Interviewer: A phenylalanine on a helix of the target, an orphan protein from Vibrio, sits surrounded by side chains of the starting antibody Fv.

The target reads: MRLKTLLSLALFSVGVNADDTHVSEISNIQCAMDSEYCEIVLPNALNIKSDCAGNQVLVSTSEQQTISVLASAMFTQTKVKFHISEACEQGSPVVQSYQMIKG

The starting binder reads: VH: QVQLVQSGAEVKKPGSSVKVSCKASGYTSPVSIIHWVRQAPGQGLEWIGVISLLFGRDAYNQKFKGRATITADKSTSTAYMELSSLRSEDTAVYYCARIGFSYEVLVLAFSVWGQGTLVTVSS VL: QIQLTQSPSSLSASVGDRVTITCSASSSVNELYWYQQKPGKAPKAWIYKTSNLYSGVPSRFSGSGSGTDYTLTISSLQPEDFATYYCQQFYKSELTFGGGTKVEIK

Computed backbone of the complex, before any changes:
Amino acid sequence: MRLKTLLSLALFSVGVNADDTHVSEISNIQCAMDSEYCEIVLPNALNIKSDCAGNQVLVSTSEQQTISVLASAMFTQTKVKFHISEACEQGSPVVQSYQMIKG
Amino acid sequence: QVQLVQSGAEVKKPGSSVKVSCKASGYTSPVSIIHWVRQAPGQGLEWIGVISLLFGRDAYNQKFKGRATITADKSTSTAYMELSSLRSEDTAVYYCARIGFSYEVLVLAFSVWGQGTLVTVSS
Amino acid sequence: QIQLTQSPSSLSASVGDRVTITCSASSSVNELYWYQQKPGKAPKAWIYKTSNLYSGVPSRFSGSGSGTDYTLTISSLQPEDFATYYCQQFYKSELTFGGGTKVEIK
């Protein structure tokens, strides 16, 4: 019987699936031609357990549709619920998924 | 490639309303965000507001809340700006504009502008 | 709301001159945008994110600045540079333009 496997999955869920979500408006979006990531700048610091606490989240520059949607949210003052990585890239978490909050 | 074509000039009386249209044509970006900006004769640029054609949300410069209404028709790729309770100081060229890309990177600058619509408010 | 004050409001200069236009913000902003507008025409995107030239903008143009103080510089003024230049910022929920700087060629 695989009881150890179920316990291992539960432990990984706690370690991997931390509640790393943040609801915020977007203050700015900073993309550079030679950067791997666009910076999504938030008005307040992230309230997360990760060591990459700060006021920004990252989106790969190749995710043009995501970046365009987030720009729409920025200009229309639409709040976004971000699901962010536990690991840091360049001192900030990476957006894994997002949802527009009904305004 | 992308063009914004606006409706023609209008002459209006004080107290009336005007509705200016802005039709997007040509190759479209993944996001359709239309801003409205006006310029009174001999004056600078003034932002009125914005609409996202993607999810139909709008936002306004506080100065224009209550008088400006920005709407869109996704099926025709057209945005509209309506300004009510017109006064002589609303005489201006009204522009629609959108953000775009420079060298495949999204820039938050107004890169495509309509030709402008002169709205004259006089008795 | 962040106010952008451009200086000078107008200037007249000769072809070949170095021209500097300033844009001062009432509080710190992260980056600034510049537009060129010729009479009877819509504005054109010119400089984005403080210092990056928009596509097709000649290399004689440059932008710099941080915090509250920003500049647009034309290293060697050309006849086609006769225009009005506007700065613009967006922060939080407000988008504002500077009052403009009219550049006249002598």

How should we read what follows?

Designer: Nothing here has been made or tested, so structures and binding effects alike are predictions. H: and L: mark the binder's heavy and light chains, each numbered sequentially. Unprefixed residues, like that phenylalanine, Phe75, belong to the target.

Interviewer: What comes of swapping L: asparagine 30 to aspartate and L: tyrosine 48 to glycine?

Designer: The pair is predicted to destabilize the complex, so the start remains the current lead. Beforehand, L:Asn30 grazes Gln30 and framework residue L:Tyr48 has no consistent contact. The variant cannot be placed reliably, leaving the cause uncertain.

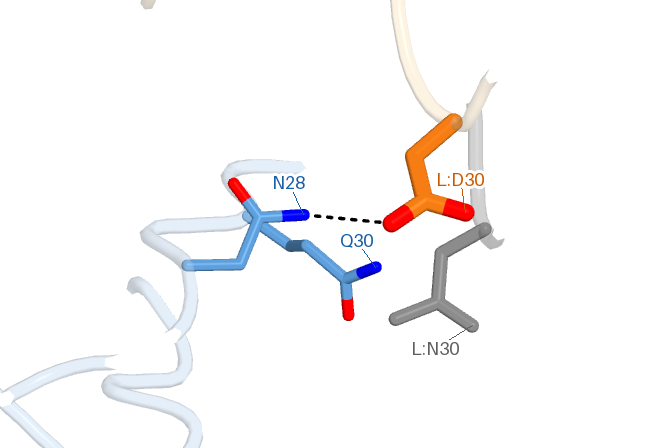
L: asparagine 30 to aspartate beside Asn28 and Gln30, with the old side chain gray, the new orange and the target blue. Dashes in these pictures mark polar contacts in a single prediction; only those that persist from model to model count as bonds in the text.

Interviewer: And H: arginine 57 to tyrosine with H: leucine 108 to tyrosine?

Designer: Computed binding goes down. H:Tyr57 keeps Thr76 and adds Thr78 and Met100, but H:Tyr108 leaves Met74 and Phe75 for Ile29. Its loop neighbors also lose packing on Gln64 and Met33, so the larger ring may fit poorly.

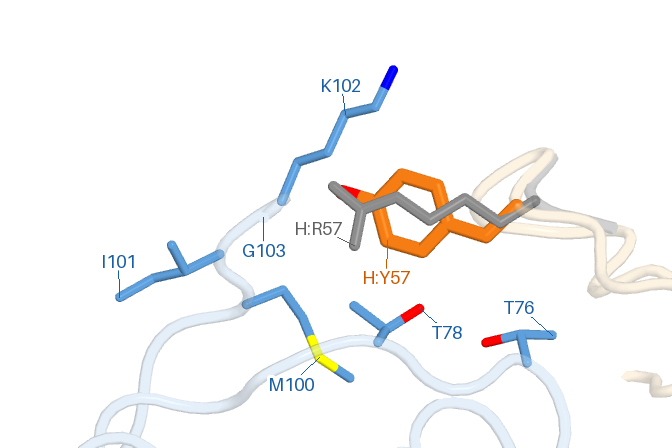
H: arginine 57 to tyrosine near Thr76, Thr78 and Met100.

Interviewer: What about H: phenylalanine 55 to histidine and H: serine 102 to isoleucine?

Designer: This design is predicted to bind more tightly and becomes the current lead. The ring at H:55 moves from Ser72 to Met100, while H:102 has no lasting contact either way. H:Phe101 gains Ile67 and H:Leu106 gains Ile29, though H:Tyr103 loses Met33. Better hydrophobic packing is plausible, but neither swap can claim the credit alone.

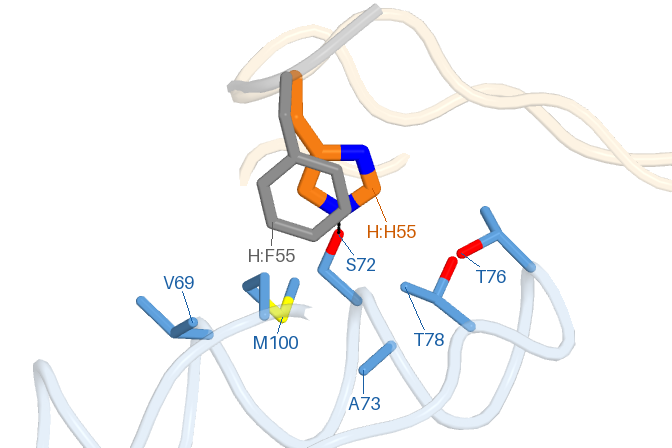
H: phenylalanine 55 to histidine near Ser72, Thr76 and Met100.

Interviewer: How do L: lysine 49 to isoleucine and L: tyrosine 91 to threonine fare?

Designer: Computed binding holds level, and neither is kept. L:Lys49's hydrogen bond to the Cys31 backbone disappears, while L:91 stays marginal. New hydrogen bonds from the heavy chain to Thr61 and Gln64 may compensate.

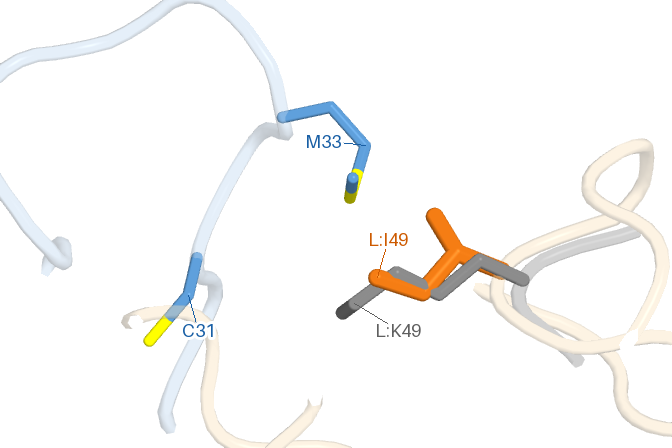
L: lysine 49 to isoleucine beside Cys31 and Met33.

Interviewer: And H: isoleucine 33 to leucine alone?

Designer: It is computed to be favorable and joins the current lead. Leucine keeps Ser72 and Phe75 while giving up Ala71. With nothing added, the contacts don't explain the gain, though branching farther from the backbone may suit this helix face.

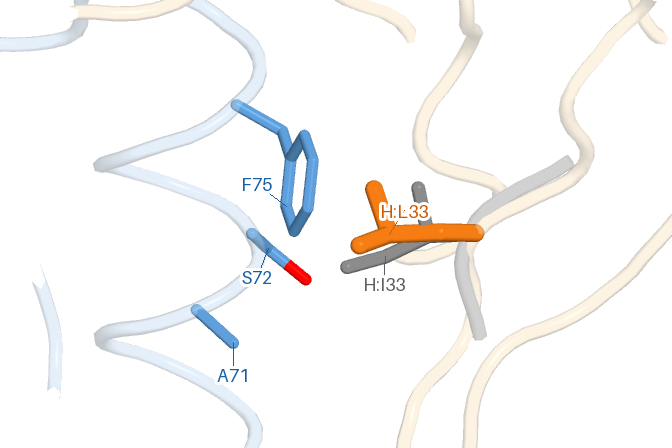
H: isoleucine 33 to leucine beside Ala71, Ser72 and Phe75.

Interviewer: What follows from H: histidine 55 to phenylalanine with H: leucine 106 to arginine?

Designer: Computed binding drops sharply, and no trustworthy arrangement emerges. In the current lead, H:His55 rests against Thr76 and Met100, and H:Leu106 against Ile29 and Ile67. The start accommodates H:Phe55, so a charge between two isoleucines is the likelier problem.

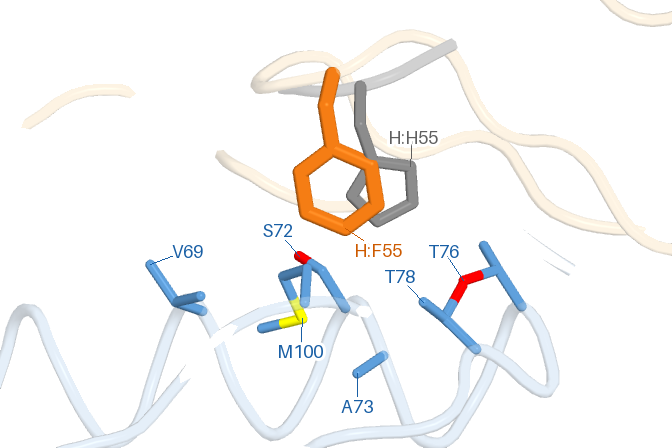
H: histidine 55 to phenylalanine near Thr76 and Met100.

Interviewer: Suppose we take H: aspartate 58 to proline and H: phenylalanine 101 to tyrosine?

Designer: The round is computed to be neutral, and the current lead stays. Proline drops a faint touch on Thr76. H:Tyr101 still lies against Gln64 and hydrogen-bonds to its backbone and to Ser68, but loses Ile67, perhaps an even trade.

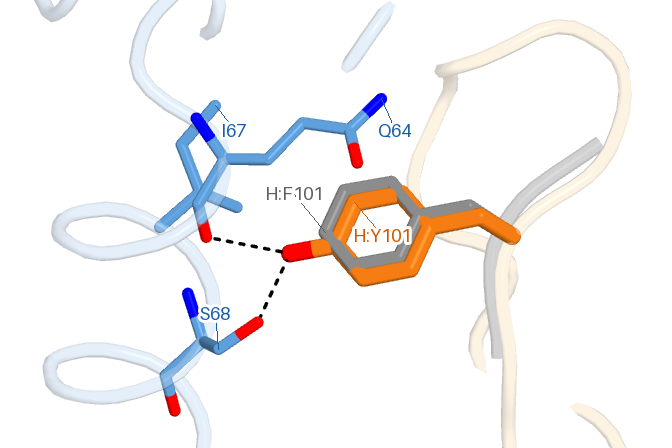
H: phenylalanine 101 to tyrosine beside Gln64, Ile67 and Ser68.

Interviewer: And H: leucine 33 to isoleucine plus H: leucine 54 to valine?

Designer: That variant is predicted to bind more weakly. H:Ile33 regains Ala71 but undoes a favorable swap, and the shorter H:Val54 no longer reaches Val69. Both may contribute.

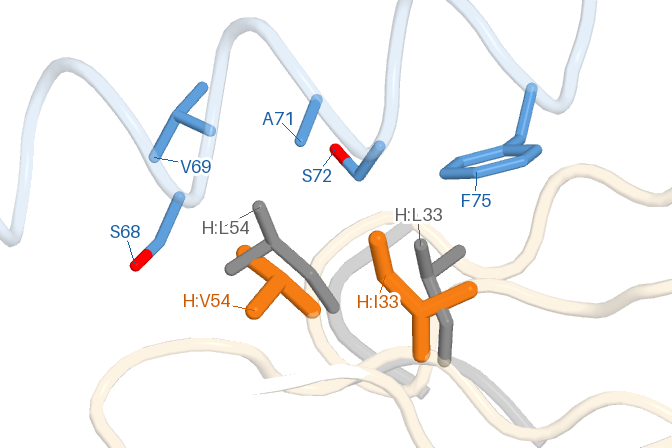
H: leucine 33 to isoleucine and H: leucine 54 to valine near Val69, Ala71 and Phe75.

Interviewer: What does H: proline 30 to aspartate do?

Designer: Predicted binding is essentially unchanged, so proline stays. It only brushes Ser68, and aspartate finds no steady partner, suggesting a peripheral position.

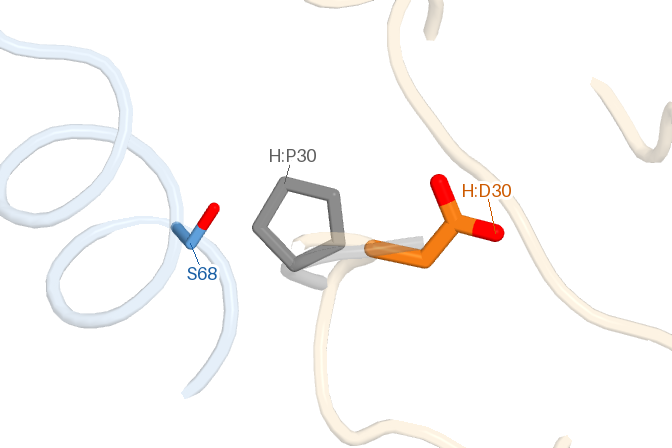
H: proline 30 to aspartate near Ser68.

Interviewer: How about H: leucine 54 to isoleucine with H: phenylalanine 101 to glutamine?

Designer: Together they are predicted to destabilize the complex severely. H:Ile54 loses Val69, and H:Gln101 replaces packing on Gln64 and Ile67 with a hydrogen bond to Gln64. New contacts from H:Arg57 to Ile101 and Lys102 apparently cannot offset the lost nonpolar packing.

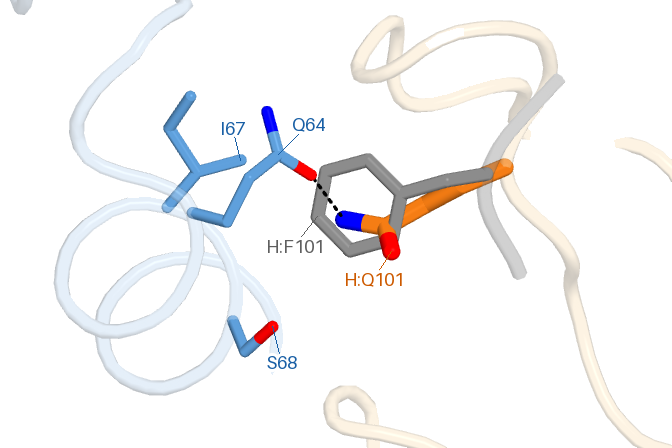
H: phenylalanine 101 to glutamine beside Gln64 and Ile67.

Interviewer: And H: valine 105 to tyrosine with L: phenylalanine 90 to isoleucine?

Designer: Computed binding hardly moves, and neither carries forward. H:Tyr105 exchanges Cys31 for Ala32 while holding Met33, and L:Ile90 loses Met74 while holding Phe75. Those retained contacts may be enough.

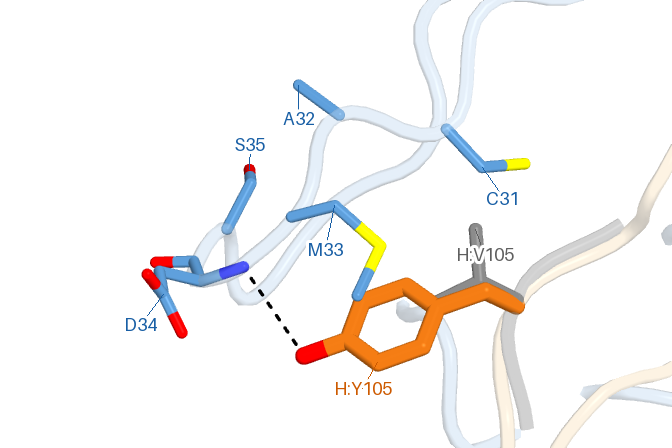
H: valine 105 to tyrosine near Cys31, Ala32 and Met33.

Interviewer: What of H: aspartate 58 to methionine and H: phenylalanine 101 to threonine?

Designer: They are computed to be unfavorable. H:58 skims Thr76 either way, whereas the small H:Thr101 loses both Gln64 and Ile67. The missing ring is the probable cause.

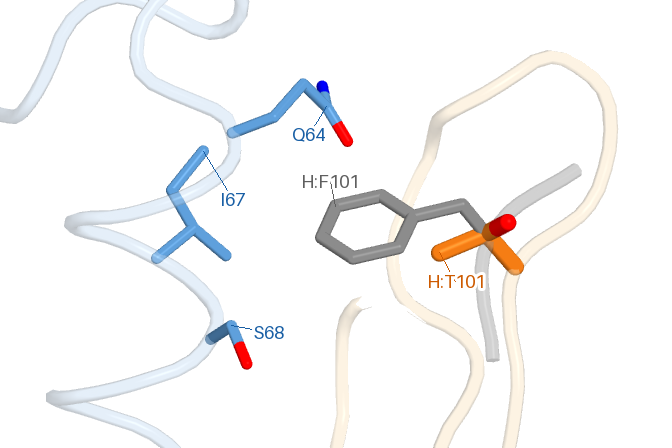
H: phenylalanine 101 to threonine beside Gln64 and Ile67.

Interviewer: And H: arginine 57 to lysine with L: asparagine 30 to tyrosine?

Designer: Computed binding goes up, and both enter the current lead. H:Lys57 stays against Thr76 and Thr78 without arginine's hydrogen bond to Thr78. L:Tyr30 gives up a hydrogen bond to Gln30 but covers both Asn28 and Gln30, and H:His55 gains one to Thr76. The broader packing or that new bond may help, but the swaps' effects cannot be separated.

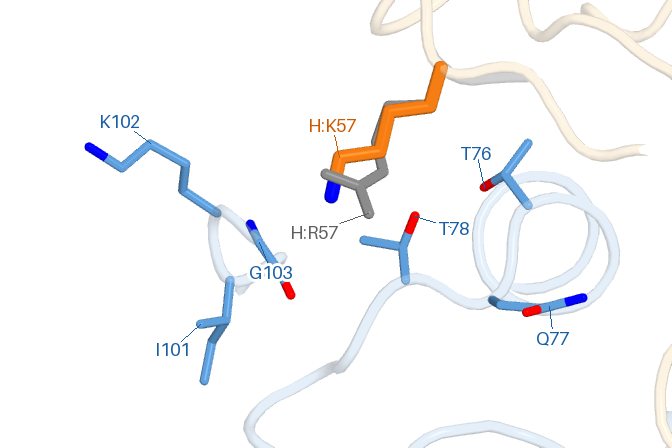
H: arginine 57 to lysine near Thr76 and Thr78.

Interviewer: What happens with H: glutamate 104 to serine and H: leucine 106 to tyrosine?

Designer: The design is predicted to bind far more weakly. H:Ser104 scarcely reaches Gln64, which glutamate lies against, and H:Tyr106 keeps Ile67 but trades Ile29 for Ala71. H:Val50 also loses Phe75, and H:His55 its bond to Thr76, so the bulky ring may shift the wider interface.

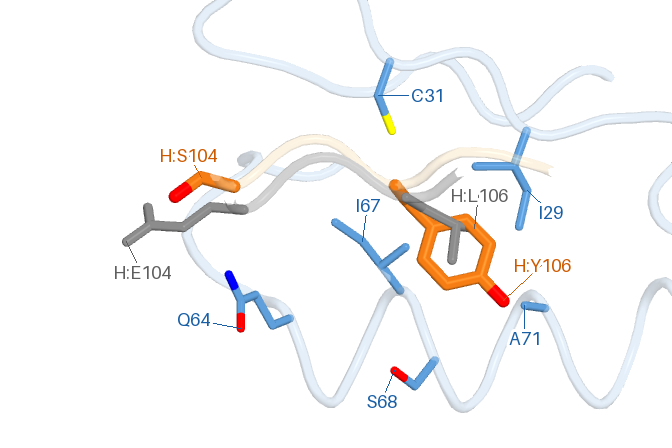
H: leucine 106 to tyrosine and H: glutamate 104 to serine near Ile29, Gln64 and Ile67.

Interviewer: And H: leucine 33 to tryptophan with H: leucine 54 to glycine?

Designer: This round is computed to be strongly unfavorable. H:Trp33 keeps Phe75, adds Ser68 and Ala71, and hydrogen-bonds to Ser72. However, H:Gly54 loses Val69, and H:His55 comes away from Thr76 and Met100. Crowding by tryptophan or glycine's flexibility could unsettle that loop.

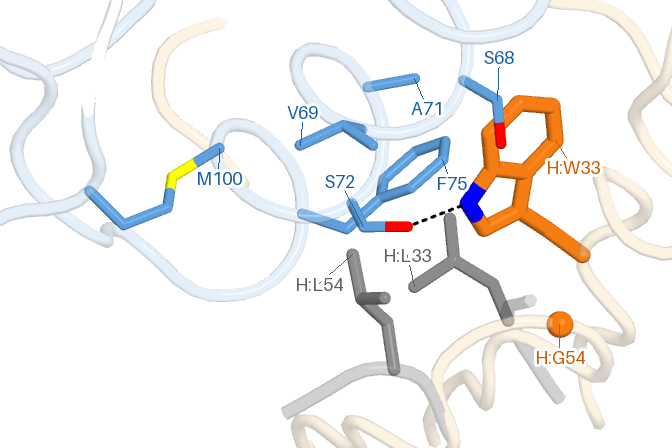
H: leucine 33 to tryptophan and H: leucine 54 to glycine near Val69, Ser72 and Phe75.

Interviewer: What about H: serine 52 to aspartate?

Designer: It is predicted to leave stability about the same, so serine stays. Where serine grazes Ser72 and Thr76, aspartate hydrogen-bonds to Ser72. Meanwhile H:Leu54 loses Val69 and H:His55 loses Thr76, possibly canceling the benefit.

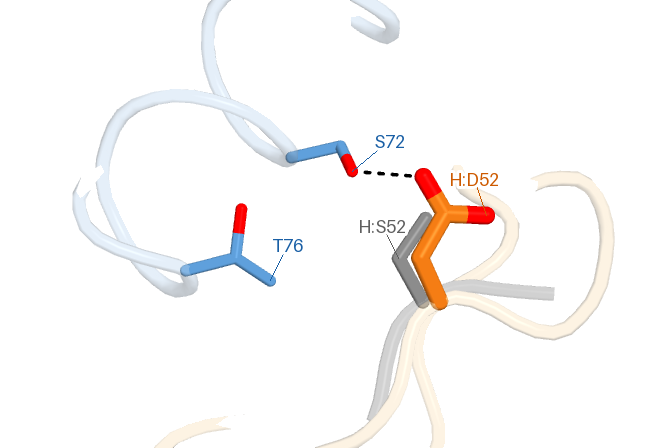
H: serine 52 to aspartate beside Ser72 and Thr76.

Interviewer: Which design comes out best overall?

Designer: The one carrying H:Leu33, H:His55, H:Lys57, H:Ile102 and L:Tyr30, which is predicted to bind far more tightly than the start.

Its sequence is: VH: QVQLVQSGAEVKKPGSSVKVSCKASGYTSPVSLIHWVRQAPGQGLEWIGVISLLHGKDAYNQKFKGRATITADKSTSTAYMELSSLRSEDTAVYYCARIGFIYEVLVLAFSVWGQGTLVTVSS VL: QIQLTQSPSSLSASVGDRVTITCSASSSVYELYWYQQKPGKAPKAWIYKTSNLYSGVPSRFSGSGSGTDYTLTISSLQPEDFATYYCQQFYKSELTFGGGTKVEIK

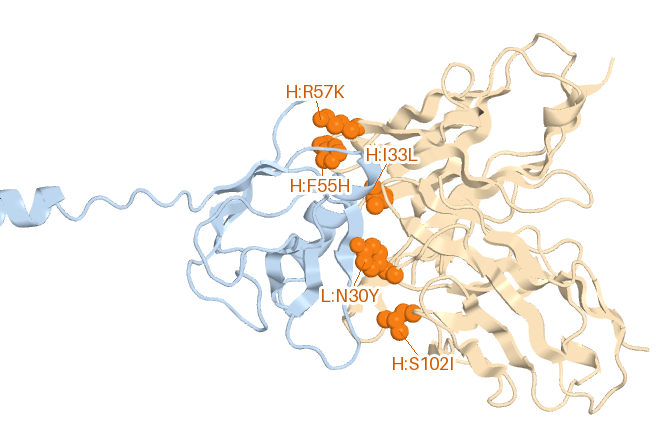
The final complex, with the target pale blue, the binder pale orange and side chains that differ from the start as orange spheres.

Interviewer: So what does this target want from a binder?

Designer: The predictions favor a largely nonpolar cradle for Phe75, formed by H:Leu33, H:His35, H:Val50, H:Ile99, H:Leu108 and L:Phe90. They also favor leucine at H:54 against Val69, an aromatic ring at H:101 against Gln64, and leucine at H:106 between Ile29 and Ile67. The polar patches suit H:His55 and H:Lys57 around Thr76, and L:Tyr30 over Asn28 and Gln30. Apart from leucine at H:33, these preferences rest on paired swaps or modelled contacts.

The predictions argue against charge or extra bulk at H:106, large rings at H:33 or H:108, removing the ring at H:101, and shortening or rebranching H:Leu54. A new hydrogen bond is not expected to improve binding when it costs that hydrophobic packing.